The target is a SpoVT-AbrB domain-containing protein from Bacillaceae.

Target sequence: MSQTKELRRIRKSGHLTIPKSIREQLDISDGDVLMIMEQPLGLVMKPINEEHIFNESIVSNNGKVNIPIEIRRNLNINEETHFSVRLDMEKSAVVLEILEEEIG

Starting antibody Fv, with its heavy and light chains each numbered sequentially: VH: EVQLVESGGGLVQPGGSLRLSCAASGFTFSDYAMNWVRQAPGKGLEWVSWIRGRINIKGYADSVKGRFTISRDNAKNSLSLQMNSLRDEDTAVYYCARAAKIDNYLTIDVWGQGTTVTVSS VL: DIQMTQSPSSVSASVGDRVTITCRASQGISNDLAWYQQKPGKAPKFLIYAASRLASGVPSRFSGSGSGTDFTLTISSLQPEDFATYYCLQIWFIPFTFGGGTKVEIK

The predicted pose of the binder on its target:
Amino acid sequence: MSQTKELRRIRKSGHLTIPKSIREQLDISDGDVLMIMEQPLGLVMKPINEEHIFNESIVSNNGKVNIPIEIRRNLNINEETHFSVRLDMEKSAVVLEILEEEIG
Amino acid sequence: EVQLVESGGGLVQPGGSLRLSCAASGFTFSDYAMNWVRQAPGKGLEWVSWIRGRINIKGYADSVKGRFTISRDNAKNSLSLQMNSLRDEDTAVYYCARAAKIDNYLTIDVWGQGTTVTVSS
Amino acid sequence: DIQMTQSPSSVSASVGDRVTITCRASQGISNDLAWYQQKPGKAPKFLIYAASRLASGVPSRFSGSGSGTDFTLTISSLQPEDFATYYCLQIWFIPFTFGGGTKVEIK
């Protein structure tokens, strides 16, 4: 079940830490490149295994990943933004949903 | 019962502007993302735009980006689509549509009956 | 953008027939696919979400399957009220994209 949700917040630098448990389950290590895709409720980070890639970020110390500035502008992401971060095994992806107190 | 009622369609010349409205009732409007979807005569469905419930996140199809603006007024349970620089290819029935999370899956679950926009010289 | 290719574009069938409609995505969309039914002059009606899960009130003769890029809507025994156009929708990526539609007509 992909319902383990962890709360994370973007840092001033534009980086967000992927929870260690999720990184372990997707075999994500520092130095890996993740595809970053806008989603209706936030964004998805996925290990690169396909050619159609628009945005990428390198995993740095302790699972930190930069969210590209274009995506941050499009989604109004700033220091006040909080994410629900979960693993989706069917998608082989990290799913980040932008929290508002009640999402429809 | 959940209802979505579109209005504001009509006949407009190319280069003109039109504002569509959608009145929502029967649910907590601000909890749901809302969409505009259009269908040209004899053609399939085309997603146009969407807006999140409470946070200011919007999206547009490339074909309308820069010309159309989606907005909502949660106090009035109203969704709007401002359409500028209209073209012949914008002629369509425009549907207001609600997005919902069902079992953690986002989907479009409720549709209005549509309002017709005709762009013709 | 994700291209959704629906086939066939139309099918002629009789009441009682098994009808299969396919939808193919240009890249993987997991199971973030929905199906809609539309009759002339009417708004689309929500049938299936998550590729295979029936919306409330949808008859059990409708079923969906697939994951990744290849998806199928099946009507196990066609009824008179099922003559309509069917659309798939992917909602994995923005922009959302519909298939071109499959018209199911009486033979």

All structures and binding outcomes here are computed predictions, and none has been tested by experiment.

The first variant, heavy Ala33→Ile in CDR-H1, is predicted to strengthen binding greatly. The alanine makes no lasting contact with the target, whereas the isoleucine rests against Pro40 and Leu41 in a target loop. A branched hydrocarbon probably suits these nonpolar residues, which a methyl group is too short to reach. Nearby, heavy Arg52 gains a hydrogen bond to the backbone of target Pro40, and the backbone of heavy Gly53 gains one to target Glu100. This variant becomes the parent, the best design so far, on which further substitutions are made and judged.

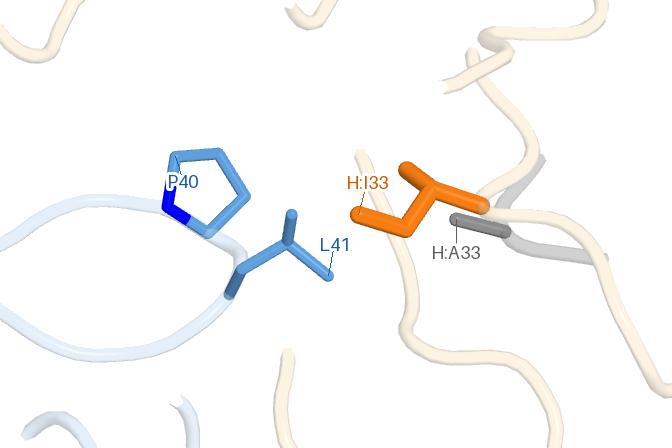
Heavy Ala33→Ile beside target Pro40 and Leu41, with the old side chain in gray, the new one in orange and target residues in blue. Throughout, dashed lines are the polar contacts of just the one model drawn; only those that persist from model to model count as bonds in the text.

With light Phe93→Arg in CDR-L3, computed binding goes down. The phenylalanine lies against target Met37 and Phe54, while the arginine leaves both and only grazes target Glu38, forming no salt bridge. A flexible, charged chain seems a poor replacement for a ring on this hydrophobic patch, and the parent is retained.

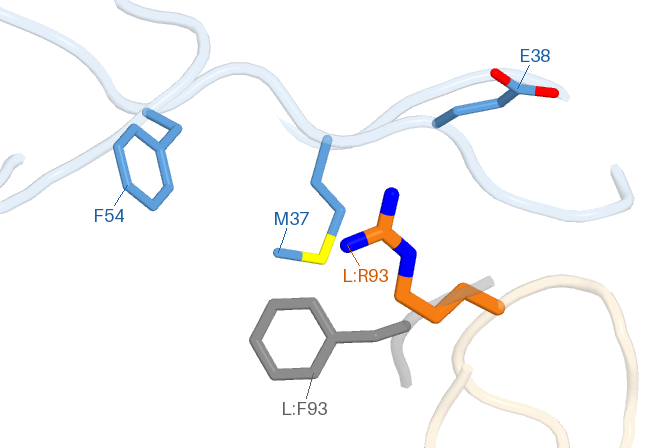
Light Phe93→Arg, shown with target Met37, Glu38 and Phe54.

Predicted affinity is much lower for heavy Asn104→Gly in CDR-H3. The asparagine leans on target Arg86, and glycine, having no side chain, keeps no stable contact. Glycine may also loosen the loop, which would help account for the size of the effect. A new contact between heavy Lys101 and target Leu41 does not compensate, so the asparagine stays.

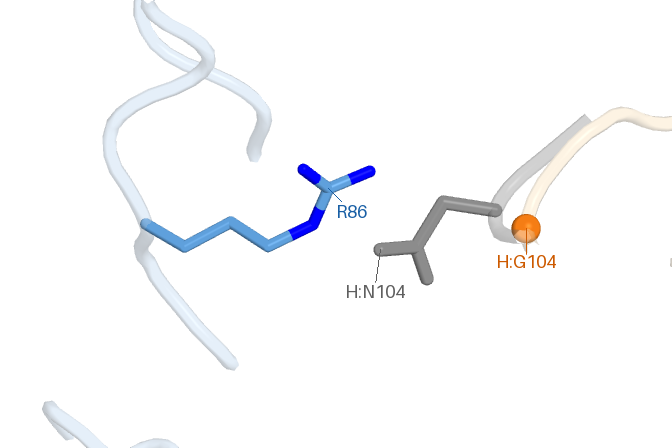
Heavy Asn104→Gly next to target Arg86.

The predicted effect of light Phe93→His is positive. Histidine preserves the ring contacts with target Met37 and Phe54, and it also meets target Glu38 and hydrogen-bonds to that residue's backbone. The likely advantage is that an imidazole combines a flat face with nitrogens capable of hydrogen bonding. Around it, light Ile2 now touches target Phe54 and light Gln27 touches target His52. Farther off, heavy Trp50 gains target Leu75 as heavy Ile55 loses target Ile98. Light His93 is carried forward in the new parent.

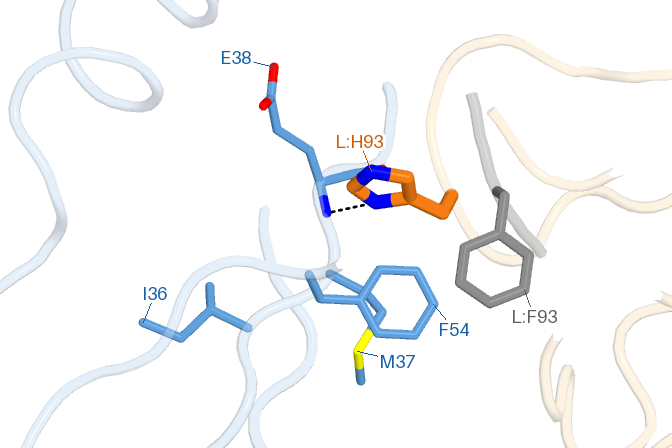
Light Phe93→His among target Ile36, Met37, Glu38 and Phe54.

Heavy Arg52→Met, in CDR-H2, is predicted to weaken binding severely. The arginine hydrogen-bonds to the target backbone at Pro40, Leu41 and Ile98 and forms a salt bridge with target Glu100. Methionine merely rests against that glutamate. Although it is also long and flexible, it has neither the charge nor the hydrogen-bond donors of a guanidinium group, which probably explains the loss. The parent keeps its arginine.

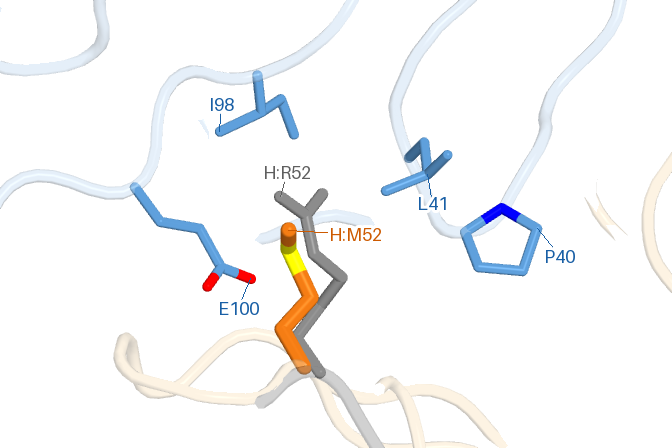
Heavy Arg52→Met with target Pro40, Leu41, Ile98 and Glu100.

Computed binding goes up with light Ile91→Ser in CDR-L3. Both side chains only brush target Gln39, so direct contact does not explain the result. The differences lie elsewhere: heavy Trp47 reaches target Pro40, and heavy Tyr105 and light Ser30 engage target Lys91, while target Glu90 loses its polar links to heavy Tyr105, light Asn31 and light Arg53. The smaller residue may let the surrounding loops settle differently. This variant takes over as the parent.

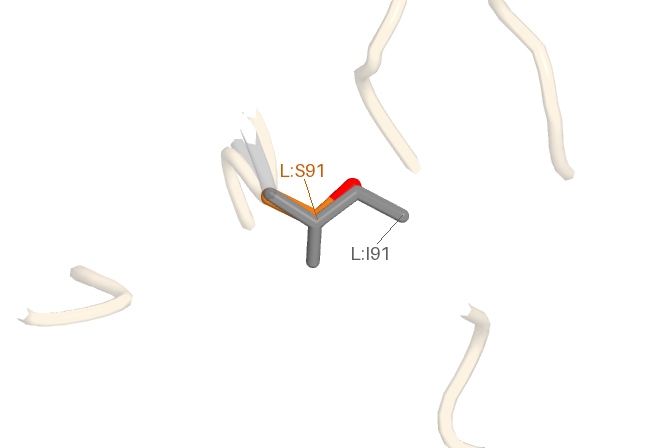
Light Ile91→Ser, with no target residue near enough to be drawn.

Heavy Lys58→Leu in CDR-H2 leaves predicted affinity about the same. Lysine and leucine alike make only glancing contact with target Asn76's neighbour in the site, Asn74. Exchanging a charge for a hydrocarbon apparently matters little at the fringe of the interface, and the substitution is not kept.

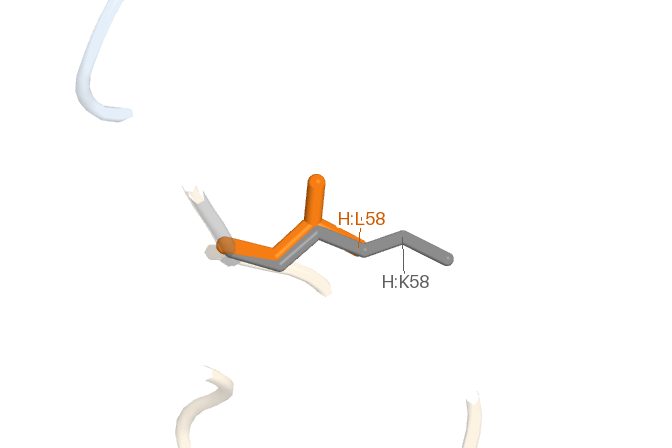
Heavy Lys58→Leu, with no target residue close enough to appear.

For light Trp92→Asp in CDR-L3, the predicted effect is strongly negative. The tryptophan spreads across target Met37, Val44, Lys46 and Lys91. Aspartate retains the Met37 contact and the hydrogen bond from its own backbone to target Gln39, but loses the rest and pairs with neither lysine. Light Gln27 also lets go of target His52 and Ile53. Lysines have long hydrocarbon stems, so this surface may favor a broad ring despite its positive charge. Tryptophan remains in the parent.

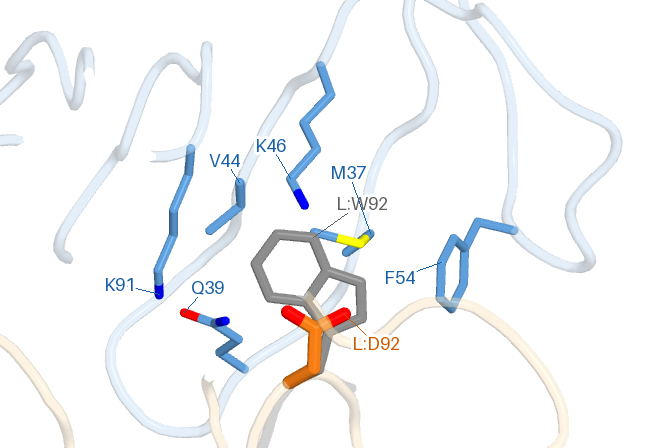
Light Trp92→Asp amid target Met37, Gln39, Val44, Lys46, Phe54 and Lys91.

Computed binding holds steady with heavy Tyr105→Leu in CDR-H3. The tyrosine lies against target Lys91, which the leucine scarcely reaches. That ring contact appears to be dispensable, a reminder that a residue can touch the target without contributing much. The parent is unchanged.

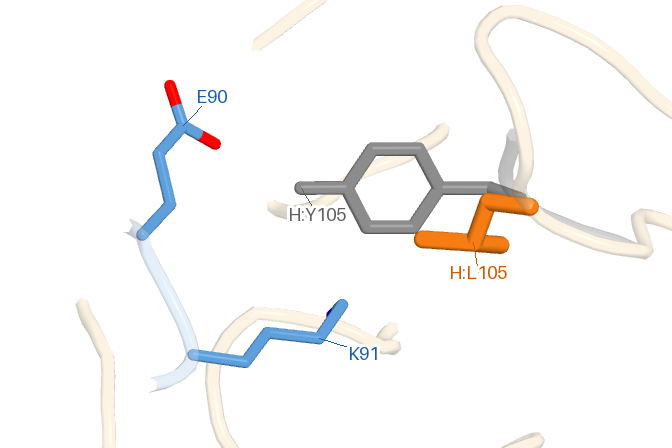
Heavy Tyr105→Leu near target Glu90 and Lys91.

Light Ser30→Glu, in CDR-L1, has an essentially neutral predicted effect. The serine's hydrogen bond to target Lys91 gives way to packing against that lysine and a salt bridge with target Lys46. The new ion pair may do no more than repay the lost bond and the cost of drawing charged groups out of water. The glutamate is not adopted.

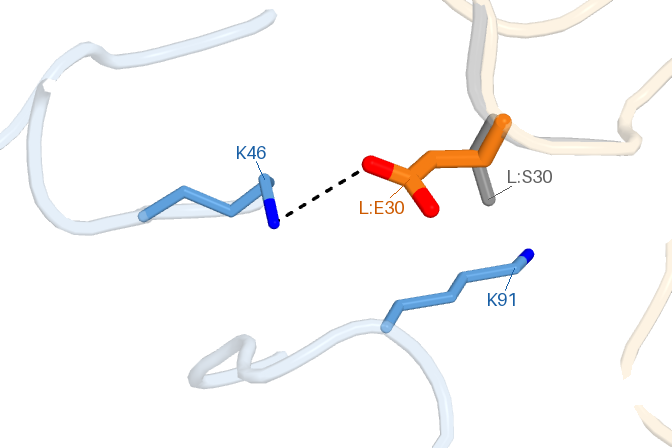
Light Ser30→Glu with target Lys46 and Lys91.

With heavy Gly53→Ala in CDR-H2, predicted affinity hardly moves. This position hydrogen-bonds to target Glu100 through its backbone, and alanine does so too. Neighbouring heavy Arg54 loses its salt bridge to the same glutamate, which suggests that this particular ion pair adds little. The parent continues with glycine.

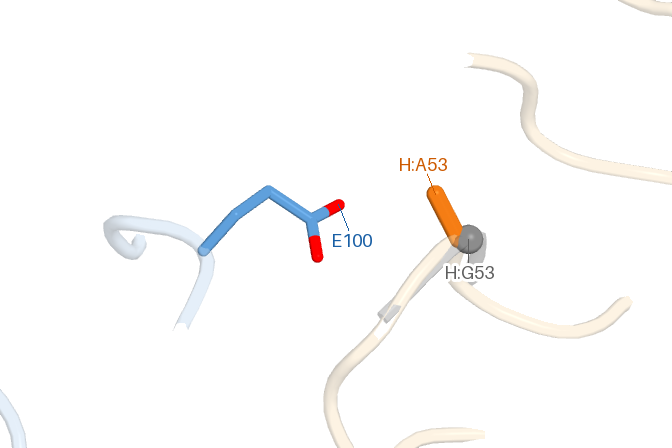
Heavy Gly53→Ala beside target Glu100.

Light Ser30→Pro is predicted neither to strengthen nor to weaken binding appreciably. Proline has no hydroxyl, and it sits against target Lys91 where serine makes a hydrogen bond. Light Asn31 loses its hydrogen bond to that lysine as well. Since serine, glutamate and proline fare alike, the position seems tolerant of very different chemistry, and serine is left in place.

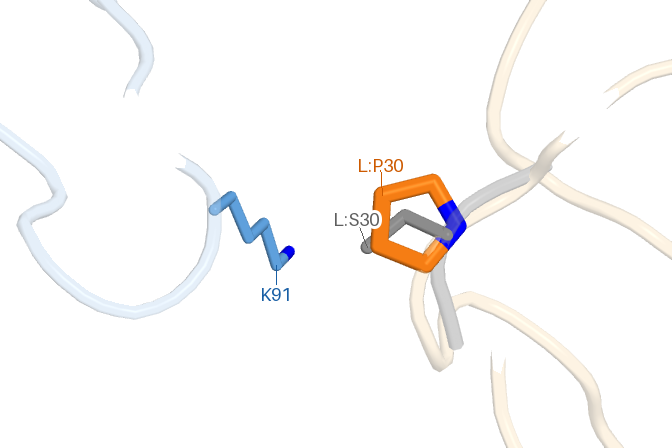
Light Ser30→Pro next to target Lys91.

Computed binding goes down sharply with light His93→Lys. Of the histidine's target partners, lysine keeps only Met37, giving up Phe54 and Glu38 along with the hydrogen bond to the latter's backbone. Supporting contacts from light Ile2, light Gln27 and heavy Trp47 also disappear. As with arginine at this position, a long cationic chain seems unable to stand in for a compact ring. The histidine stays.

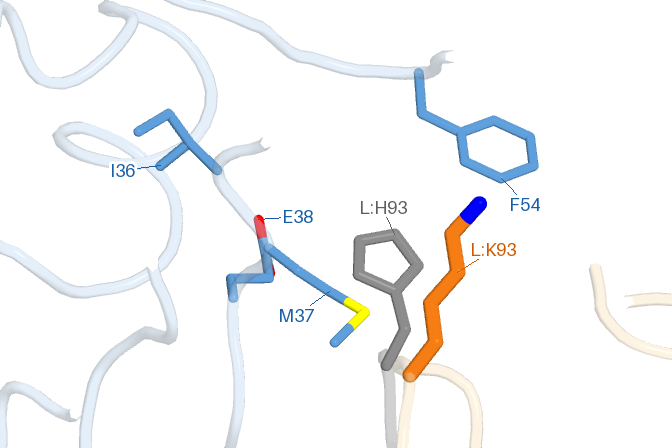
Light His93→Lys among target Ile36, Met37, Glu38 and Phe54.

The variant carrying heavy Ile33→Tyr has lower predicted affinity. Tyrosine touches target Pro40 and Leu41 just as isoleucine does, but heavy Lys101 loses contact with that leucine and heavy Leu106 with that proline. The bulkier ring may crowd CDR-H3 away from these residues. Taken with alanine, this points to a space best filled by a medium-sized side chain, and isoleucine is retained.

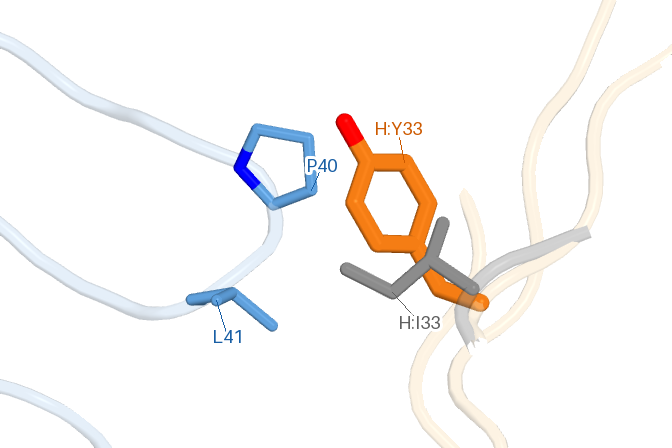
Heavy Ile33→Tyr with target Pro40 and Leu41.

Light His93→Phe, which restores the starting residue, is predicted to weaken binding. The phenyl ring still covers target Met37 and Phe54 but cannot hydrogen-bond to the backbone of target Glu38. The contacts that heavy Trp50, light Ile2 and light Gln27 gain alongside histidine are undone too. The preference for a polar ring thus holds with light Ser91 present, and the parent keeps histidine.

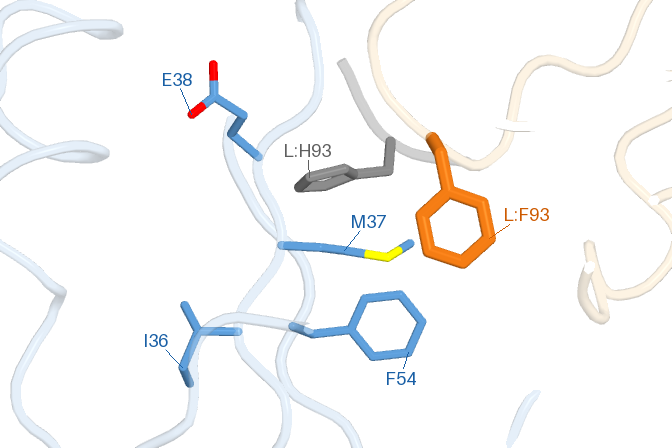
Light His93→Phe, shown with target Ile36, Met37, Glu38 and Phe54.

The predicted effect of light Trp92→Ser is negative. Serine maintains the main-chain hydrogen bond to target Gln39 but none of the packing against target Met37, Val44, Lys46 or Lys91. Both small replacements preserve that bond and still fall behind, so the value of tryptophan probably lies in its large surface. The substitution is set aside.

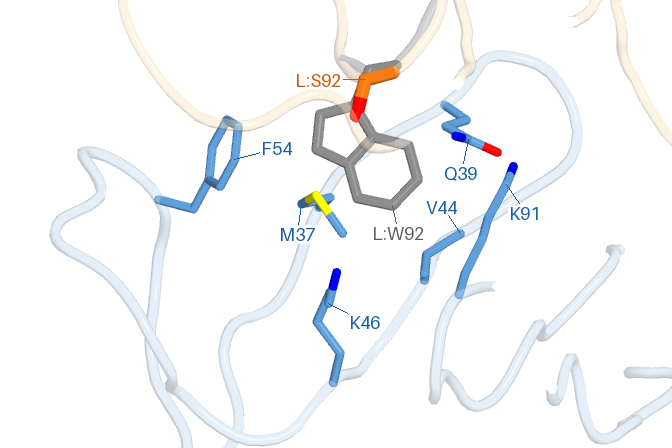
Light Trp92→Ser amid target Met37, Gln39, Val44, Lys46, Phe54 and Lys91.

Predicted affinity is about level with the parent's for light Gly28→Leu in CDR-L1. Glycine only skims target Glu50 and Phe54, whereas leucine settles against Glu50. A hydrophobic side chain presumably earns little by touching a charged loop residue, and it is not carried forward.

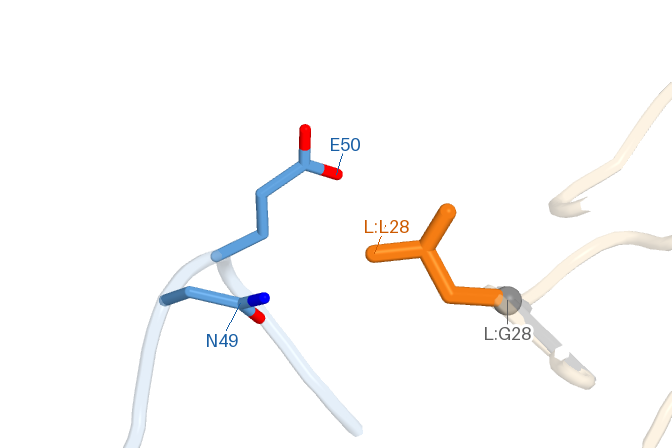
Light Gly28→Leu near target Asn49 and Glu50.

Heavy Tyr105→Asn makes no real difference to computed binding. Asparagine replaces the ring's packing against target Lys91 with a hydrogen bond, while light Ser30 loses its own bond to that lysine. One polar partner may simply be replacing another. As with leucine, the aromatic ring appears optional here, and the parent stands.

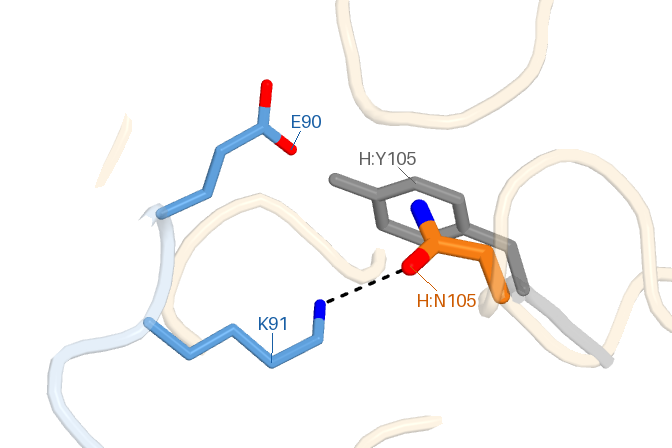
Heavy Tyr105→Asn beside target Glu90 and Lys91.

The best design overall combines heavy Ala33→Ile, light Phe93→His and light Ile91→Ser. Its predicted affinity is much higher than that of the starting Fv, and its interface is modelled with confidence.

Final sequence: VH: EVQLVESGGGLVQPGGSLRLSCAASGFTFSDYIMNWVRQAPGKGLEWVSWIRGRINIKGYADSVKGRFTISRDNAKNSLSLQMNSLRDEDTAVYYCARAAKIDNYLTIDVWGQGTTVTVSS VL: DIQMTQSPSSVSASVGDRVTITCRASQGISNDLAWYQQKPGKAPKFLIYAASRLASGVPSRFSGSGSGTDFTLTISSLQPEDFATYYCLQSWHIPFTFGGGTKVEIK

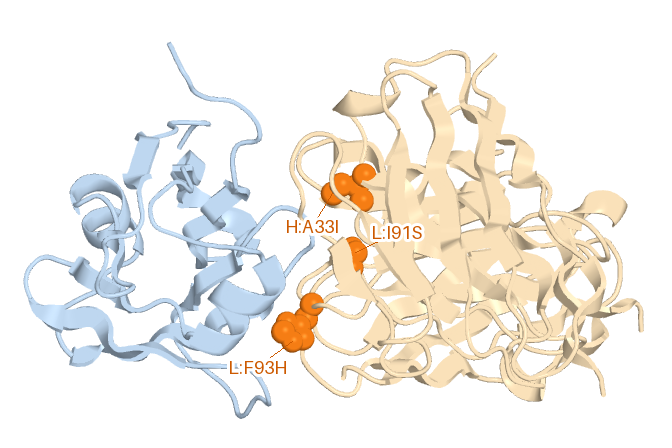
The whole final complex, with the target in pale blue, the binder in pale orange and the side chains that differ from the start as orange spheres.

The predictions favor a binder that surrounds target Pro40 and Leu41 with well-fitted nonpolar groups. Heavy position 33 does best with a medium-sized, branched isoleucine, accompanied on that loop by heavy Trp47, Trp50 and Leu106 and light Ile94 and Phe96, whose roles are inferred from contacts alone. Heavy position 52 calls for arginine, which bonds to the target backbone and pairs with target Glu100. Heavy Asn104 is worth keeping against target Arg86.

On the light chain, the predictions favor a broad tryptophan at position 92, spanning target Met37, Val44, Lys46 and Lys91. Position 93 prefers a ring against target Met37 and Phe54, especially histidine, which also bonds to the backbone of target Glu38. At light position 91, a small serine is preferred to isoleucine, probably for indirect reasons.

The choices to avoid are alanine or tyrosine at heavy 33, methionine at heavy 52, glycine at heavy 104, small polar or acidic residues at light 92, and long positive side chains at light 93. Heavy positions 53, 58 and 105 and light positions 28 and 30 accept the substitutions tried, but even a new salt bridge or packing contact among them leaves computed binding about where it is.